Researcher: The target is a DUF4156 domain-containing protein from Ignatzschineria: MTKRLLFLSALASVVIMGCATQEAEWRVGHASRSEAIVEIYAEGVEGFKKIVTAPDTEADEEANKICQGWGMKGARLIDQRVDKSTKKENAPLVTVDYVKKYQCLE

The starting binder is an antibody Fv: VH: EVKLEESGGGLVQPGGSMKLSCAASGFNLALIAMDWVRQSPEKGLEWVAEIERKFSGYAIHYAESVKGRFTVSRDDSKSSVYLQMNSLRAEDTGIYYCSGIDLDYWGQGTLVTVSA VL: QVVLTQSPGIMSASPGEKVTITCSASSSVDDMYWFQQKPGTSPKLWIYSTSDLASGVPARFRGSGSGTSYSLTISRMEAEDAATYYCQQDDSLPPTFGGGTKLEIK

Folding the sequences together gives this model.
């Protein structure tokens, strides 16, 4: 699947987790300069091996970078949520998004 | 229950057009990428097209064999995915599955027969 | 694009026999996926990430391989294992399937 193109080639981060599956990197999901809002997310699939996100500080750094690129001081985390494609217990595989919502500081 | 249901298949002459629909229920379609996969006795399973979800910018990809002739689209508010097929050829004959392939979600398939 | 060549195209096996199906990639890929399909039904994920069994898959199945050479093995054939097996890669766009191996019970 096209998601494999974002796989970090031979990077120690996959090996460091002690399991060669499901390290979830932080990515930009939504960014709006007019709202001064940045959402950073990490994606996984429940029903496979355990999802382990990259360190939260990497999400903070990505949000700060975006806000600073817009000429603002940085980003402050204002909300976190977990979005799942279904809540049904017997679905064998479910997409999970760990979402961090940031507000840019003026 | 997670469910995908394809419709719109049938018999069509070479050069003709057809639009397939895929209805999703039991999950939030907006959170997953969707694929069309076809199958024939001669070629087995063949990936046809993918449309990514909103977080991935709705990126669209096609197999080289269908590029320029097929158009995939999605309407998350209707929990649906579509495949518009134009300039159909005999080699396009097969069962067309709508799939959230990363999650092993498959419909039952709809048969498309391209025959003079 | 990556071409996957499965071998054999068709084979028969008696109950209790060891079965090996191979999948050769035209260029190196990081992982291989396997799907099982029985007549009149949709494909089902059988093996993911080269060697991990999908939920409900009997322990007699094993996946292995790396680079350009991958295999699916059944340690002891059972009648219910008669099906067509497809390998799939999604390491490079576009995702591609092997041509399938039809496994029949004697």
């Amino acid at each position: 699947m096209t998601k494999r193109l974002l796989f970090l080639s031979a990077l120690a981060s996959v090996v460091i987790m002690g399991c060669a599956t499901q390290e979830a990197e932080w990515r930009v999901g939504h960014a709006s300069r007019s709202e001064a809002i940045v959402e950073i997310y990490a994606e996984g699939v429940e029903g496979f091996k355990k999802i382990v996100t990259a360190p939260d500080t990497e999400a903070d750094e990505e949000a700060n970078k975006i806000c600073q690129g817009w000429g603002m001081k940085g980003a402050r985390l204002i909300d976190q949520r977990v979005d799942k494609s279904t809540k049904k217990e017997n679905a064998p595989l479910v997409t999970v998004d760990y979402v961090k919502k940031y507000q840019c500081l003026e | 229950e997670v469910k995908l249901e394809e419709s719109g298949g049938g018999l069509v002459q070479p050069g003709g057009s057809m639009k397939l629909s895929c209805a999703a229920s039991g999950f939030n379609l907006a959170l997953i990428a969707m694929d069309w996969v076809r199958q024939s006795p001669e070629k087995g399973l063949e990936w046809v097209a993918e449309i990514e979800r909103k977080f991935s910018g709705y990126a669209i990809h096609y197999a080289e064999s269908v590029k320029g002739r097929f158009t995939v689209s999605r309407d998350d508010s209707k929990s649906s995915v579509y495949l518009q097929m134009n300039s159909l050829r005999a080699e396009d004959t097969g069962i067309y599955y709508c799939s959230g392939i990363d999650l092993d979600y498959w419909g039952q398939g709809t048969l498309v027969t391209v025959s003079a | 694009q990556v071409v996957l060549t499965q071998s054999p195209g068709i084979m028969s096996a008696s109950p209790g026999e060891k079965v090996t199906i191979t999948c050769s990639a035209s260029s190196s890929v990081d992982d291989m996926y396997w799907f099982q399909q029985k007549p009149g039904t949709s494909p089902k994920l059988w093996i993911y990430s080269t060697s991990d069994l999908a939920s409900g898959v009997p322990a007699r199945f094993r996946g292995s391989g790396s680079g350009t050479s991958y295999s699916l093995t059944i340690s002891r054939m059972e009648a219910e294992d008669a099906a067509t097996y497809y390998c799939q890669q999604d390491d490079s766009l576009p995702p591609t399937f092997g041509g399938g191996t039809k496994l029949e019970i004697k």

How does it sit on the target?

Modeller: All structures and binding outcomes here are computed, not measured. H: and L: mark the binder's heavy and light chains, each numbered sequentially, and target residues have no prefix.

CDR-H1 lies along D83 to T86. In CDR-H2, H:R53 forms salt bridges with E43 and D97, H:F55 rests against G29, Y41, D97 and V99, and H:E50 and H:E52 pair with K3. H:L103 in CDR-H3 meets V45 and L93. L:L45 and L:Y48 lie against F48, while L:D52 pairs with K49.

Researcher: What does H:L31->K do?

Modeller: The modelled interface deteriorates sharply. The CDR-H1 leucine lies against D83, K84 and S85, whereas the lysine design has no reliable pose. Despite the nearby aspartate, this spot may prefer a nonpolar side chain.

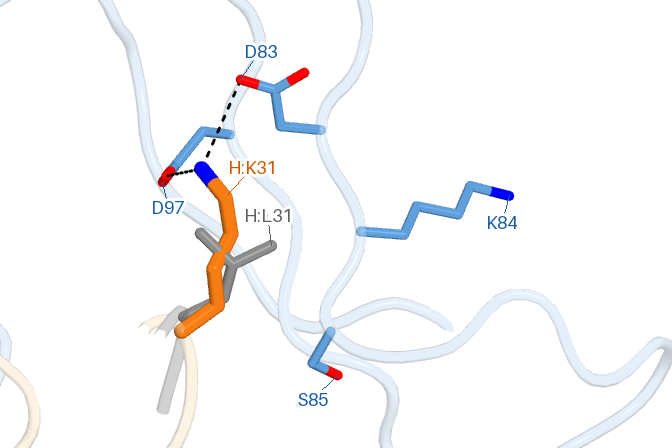
H:L31->K beside D83, K84 and S85, with the old side chain gray, the new one orange and target residues blue. In every panel, a dashed line is a polar contact in that particular model; the description keeps to bonds found in a majority of the models.

Researcher: And L:Y48->E?

Modeller: It is strongly disfavored by the calculation. This framework tyrosine contacts F48, and with glutamate the binder cannot be placed confidently. A charged carboxylate is probably a poor partner for a phenyl ring.

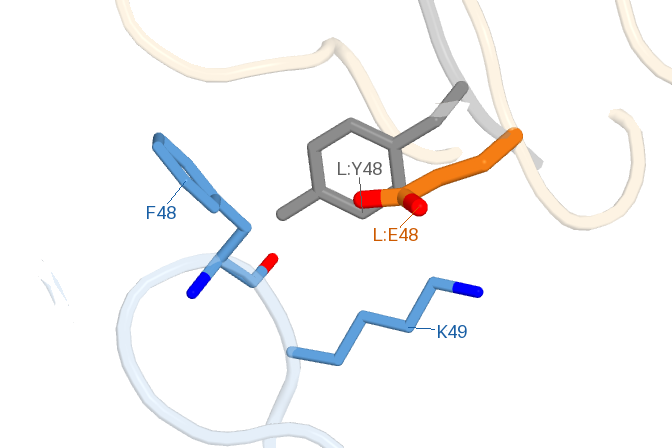
L:Y48->E beside F48 and K49.

Researcher: What about H:S56->R?

Modeller: The modelled interface improves, and this becomes the running best. Serine in CDR-H2 only grazes Y41, while arginine reaches E43 to form a salt bridge. That gain apparently outweighs sitting near the positive R27.

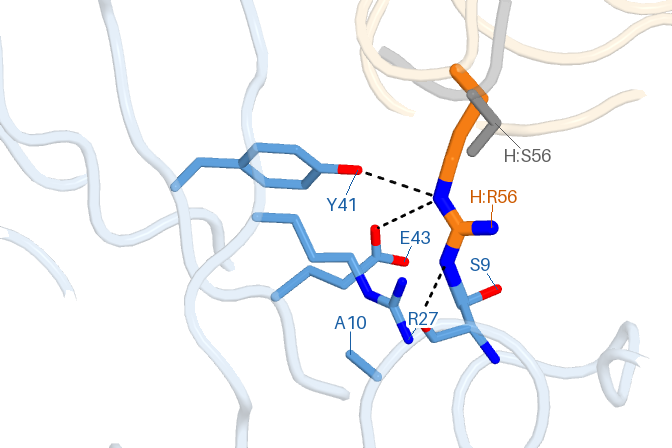
H:S56->R with R27, Y41 and E43.

Researcher: How does H:G26->N + H:L103->I + L:L93->A fare?

Modeller: It gives a far poorer predicted binder. Beforehand, H:G26 has a backbone hydrogen bond to T86, H:L103 touches V45 and L93, and L:L93 in CDR-L3 leans on R4. Afterwards no dependable pose emerges, and the blame cannot be assigned to one substitution.

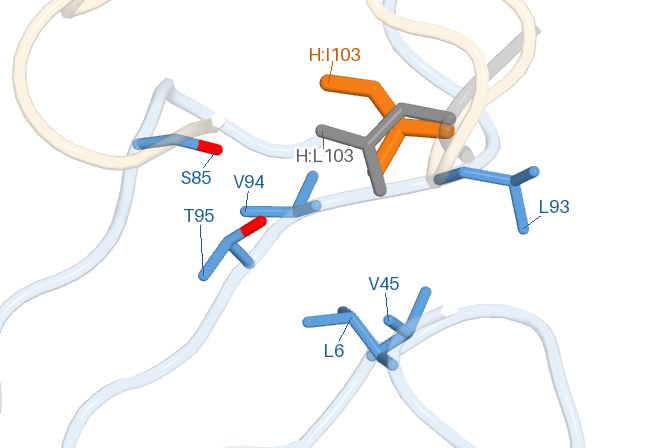
H:L103->I on the earlier design's pose, near V45, L93 and V94.

Researcher: What happens with H:R53->F?

Modeller: It is predicted to be very harmful. Arginine bridges E43 and D97, and the phenylalanine design has no convincing placement. An uncharged ring cannot pair with those acids, which likely explains the loss.

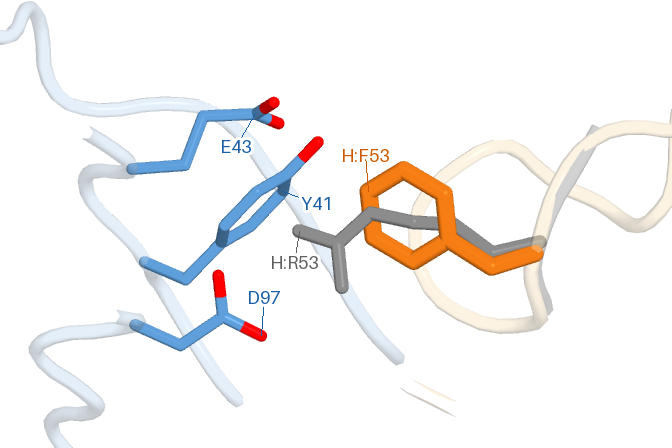
H:R53->F on the earlier design's pose, with Y41, E43 and D97.

Researcher: And H:D35->R, in CDR-H1?

Modeller: The calculation heavily disfavors it. Aspartate forms a salt bridge with R4, while arginine leaves the docking uncertain, plausibly because two positive charges would face each other.

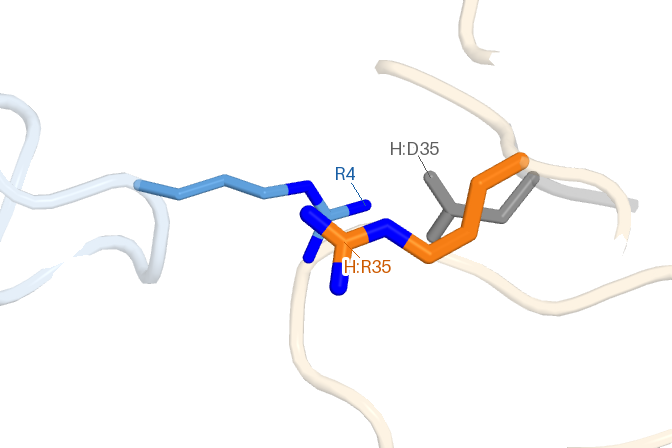
H:D35->R on the earlier design's pose, beside R4.

Researcher: What does H:R56->T do?

Modeller: The modelled interface deteriorates greatly. Arginine pairs with E43, and threonine yields no trustworthy pose. Losing that bridge may contribute, but the starting serine docks without it, so the contacts explain only part of the drop.

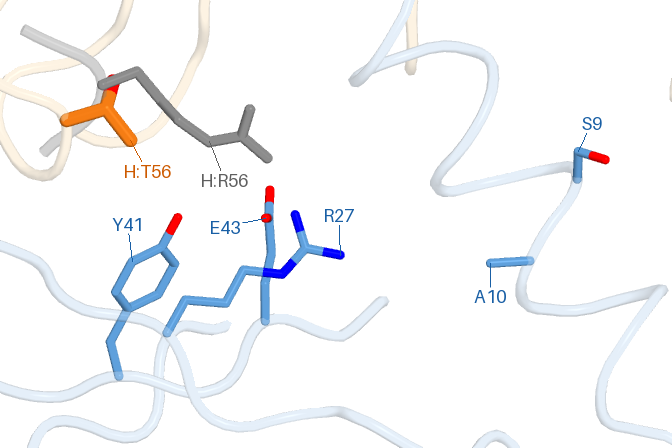
H:R56->T near R27, Y41 and E43.

Researcher: How about H:D35->P + H:E50->M + L:L93->R?

Modeller: This design is a much poorer predicted binder. In the running best, both acids form salt bridges with R4, and L:L93 touches it too. The variant has no settled pose. Removing negative charge and adding positive charge around R4 is a likely cause, though proline could also distort the backbone.

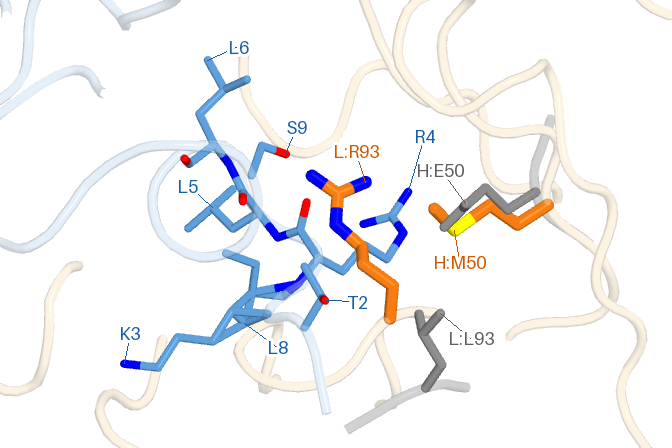
L:L93->R + H:E50->M on the earlier design's pose, near K3, R4 and L5.

Researcher: What does L:Y48->E do now that H:R56 is present?

Modeller: It is again predicted to be very harmful. Tyrosine still lies against F48, and glutamate again leaves no credible placement. The added heavy-chain salt bridge evidently does not compensate.

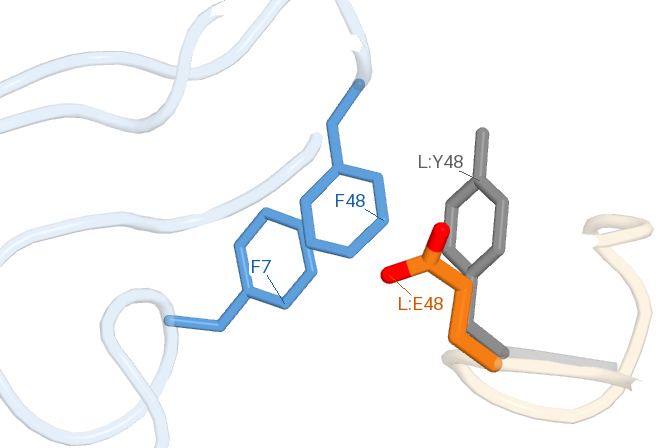
L:Y48->E on the earlier design's pose, with F7 and F48.

Researcher: And L:Y33->H, in CDR-L1?

Modeller: The calculation disfavors it. Tyrosine brushes L5 and F7, whereas histidine makes no consistent contact. H:D102 gains contact with L6, but L:L45 leaves F48 and L:D52 loses its bridge to K49. Those indirect losses may account for the decline.

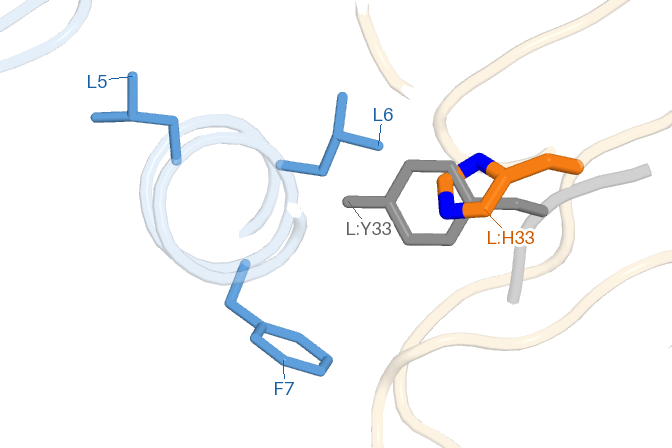
L:Y33->H beside L5, L6 and F7.

Researcher: What comes of H:F27->V?

Modeller: It is predicted to be helpful and joins H:S56->R in the running best. Phenylalanine in CDR-H1 only skims S85 and T86, while valine sits against S85. H:V2 also gains contact with T86, and H:Y105 with A91. The smaller side chain may let this region settle closer to the target.

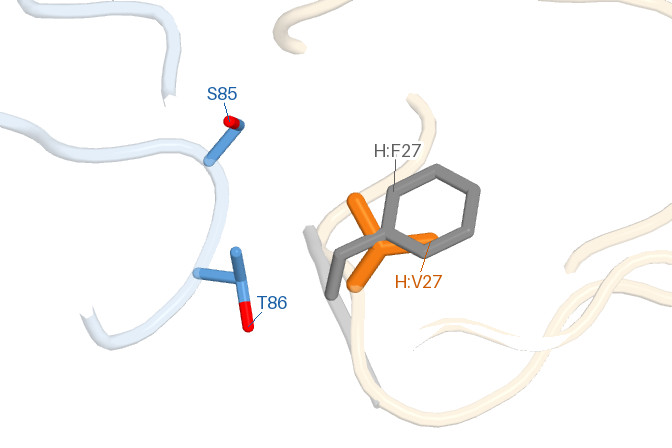
H:F27->V beside S85 and T86.

Researcher: How does H:R53->K + H:R56->N + L:D90->A compare?

Modeller: The modelled interface deteriorates severely. Beforehand, H:R53 pairs with E43 and D97, H:R56 pairs with E43, and L:D90 in CDR-L3 touches K3. The variant cannot be positioned reliably. Lysine keeps a positive charge whereas asparagine does not, but their effects are not separated here.

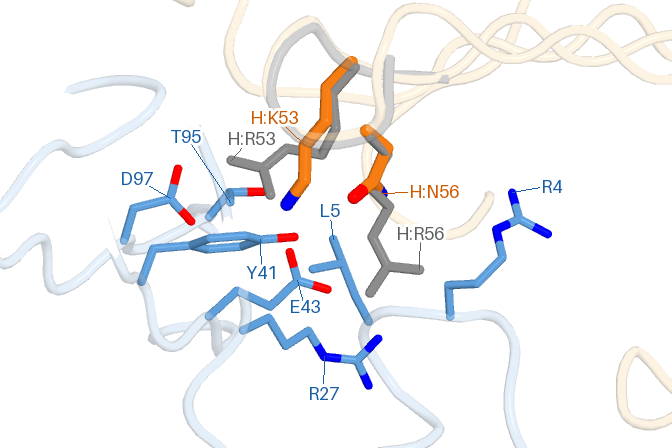
H:R53->K + H:R56->N on the earlier design's pose, with R27, E43 and D97.

Researcher: What about H:F55->P?

Modeller: The result is a poorer predicted binder. Phenylalanine covers G29, Y41, D97 and V99, while proline reaches only Y41. This stretch of strands seems to suit a broad side chain.

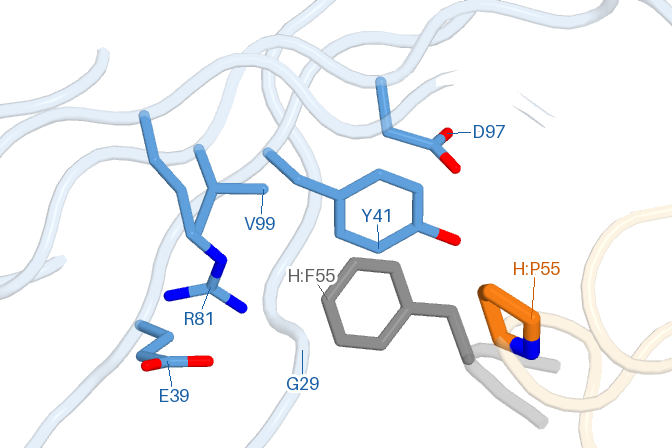
H:F55->P with G29, Y41, D97 and V99.

Researcher: And H:N28->S + H:D35->E + H:R53->Y?

Modeller: The combination is strongly disfavored by the calculation. In the running best, H:N28 lies against S85 with a backbone hydrogen bond, H:D35 now pairs with K3, and H:R53 bridges E43 and D97. No clear pose remains. Losing the charge at H:53 is a plausible cause, as with phenylalanine, though the other substitutions may contribute.

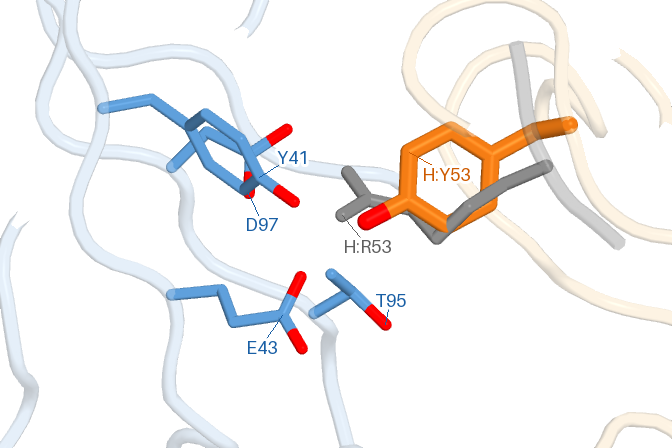
H:R53->Y on the earlier design's pose, near Y41, E43 and D97.

Researcher: What does H:D102->I + H:L103->I + L:D90->G do?

Modeller: It is predicted to be highly harmful, and the pose shifts. In CDR-H3, H:102 moves from L5 to V45, and H:103 from V45 and L93 to V94. L:90 loses K3, and H:Y105 loses A91. H:F55 gains a backbone hydrogen bond with H30 and H:R56 meets Y41, but these apparently do not offset the rearrangement. No substitution can be singled out.

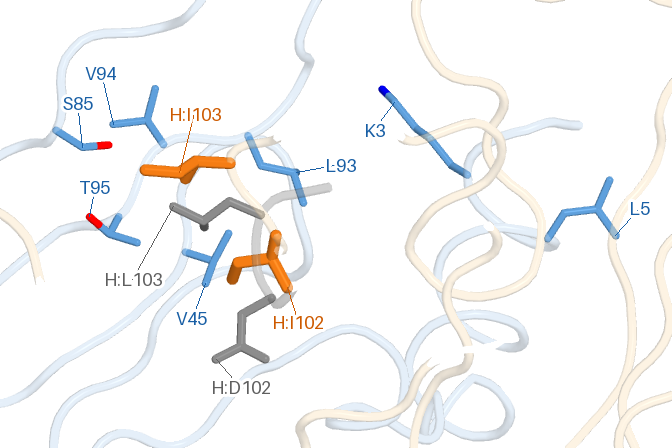
H:D102->I + H:L103->I with L5, V45, L93 and V94.

Researcher: How about H:V27->Y + H:F55->Y + H:R56->I?

Modeller: That is a far poorer predicted binder. The original residues supply the S85 contact, the cover over Y41 and its neighbours, and a bridge to E43, respectively. The variant's placement is unresolved. Renewed bulk at H:27 and lost charge at H:56 would both fit earlier results, and tyrosine at H:55 cannot be judged separately.

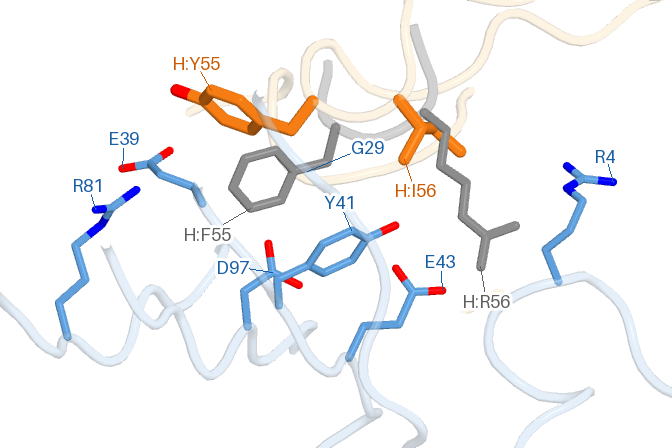
H:F55->Y + H:R56->I on the earlier design's pose, near G29, Y41 and E43.

Researcher: And L:S49->G, in CDR-L2?

Modeller: The modelled interface deteriorates. Neither residue holds a contact with the target, although H:Y105 loses A91 elsewhere. The local contacts do not explain this result.

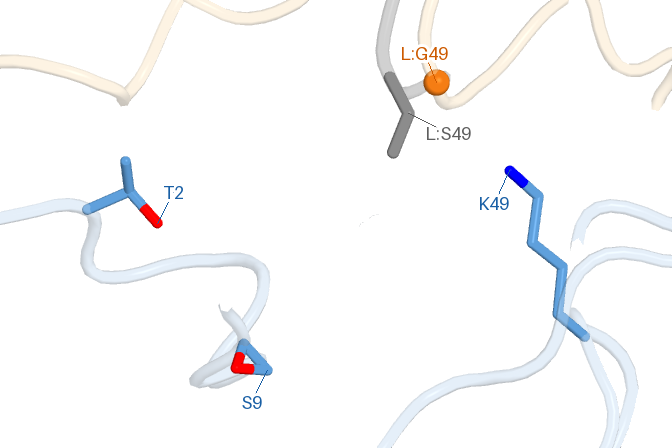
L:S49->G with T2, S9 and K49.

Researcher: What happens with H:A33->L + H:R53->K + L:D90->L?

Modeller: The design is favored by the calculation and becomes the running best. Leucine at H:33 in CDR-H1 reaches R4, where alanine has no lasting contact. Lysine keeps the bridges to E43 and D97, and leucine at L:90 trades K3 for R4 and F7. H:D35 and H:D102 gain salt bridges with R4, and H:D102 meets L6, while H:F55 loses D97. The leucines may enclose the nonpolar stem of R4 while the acids hold its charged tip, but the credit belongs to the set.

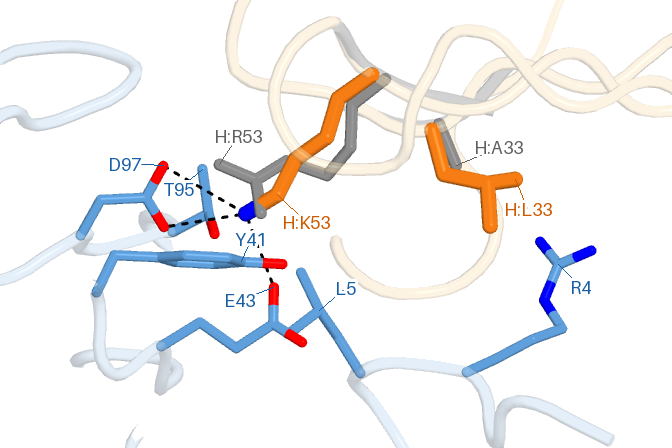
H:A33->L + H:R53->K with R4, E43 and D97.

Researcher: Which design is best overall?

Modeller: The one carrying H:F27->V + H:A33->L + H:R53->K + H:S56->R + L:D90->L. It is a far better predicted binder than the start, with a confidently modelled interface.

Its sequence is: VH: EVKLEESGGGLVQPGGSMKLSCAASGVNLALILMDWVRQSPEKGLEWVAEIEKKFRGYAIHYAESVKGRFTVSRDDSKSSVYLQMNSLRAEDTGIYYCSGIDLDYWGQGTLVTVSA VL: QVVLTQSPGIMSASPGEKVTITCSASSSVDDMYWFQQKPGTSPKLWIYSTSDLASGVPARFRGSGSGTSYSLTISRMEAEDAATYYCQQLDSLPPTFGGGTKLEIK

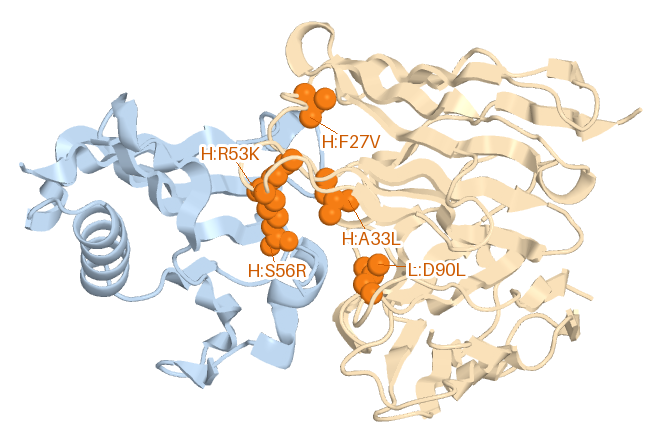
The whole final complex, with the target pale blue, the binder pale orange and side chains that differ from the start as orange spheres.

Researcher: What does this target want from a binder?

Modeller: The predictions favor positive side chains facing its acidic patch: arginine or lysine at H:53 for E43 and D97, and arginine at H:56 for E43. Around R4 they favor acids at H:35, H:50 and H:102, with leucines at H:33 and L:90, though of these only H:35 is changed on its own.

They also favor aromatic rings at H:55 against Y41 and at L:48 against F48, and tyrosine at L:33 near F7. Valine at H:27 and leucine at H:31 suit the segment around S85. Leucine at H:103 covers V45 and L93, with evidence only from combined substitutions.

The calculations argue against lysine at H:31, glutamate at L:48, proline at H:55, glycine at L:49, uncharged residues at H:53 or H:56, and positive charge at H:35 facing R4.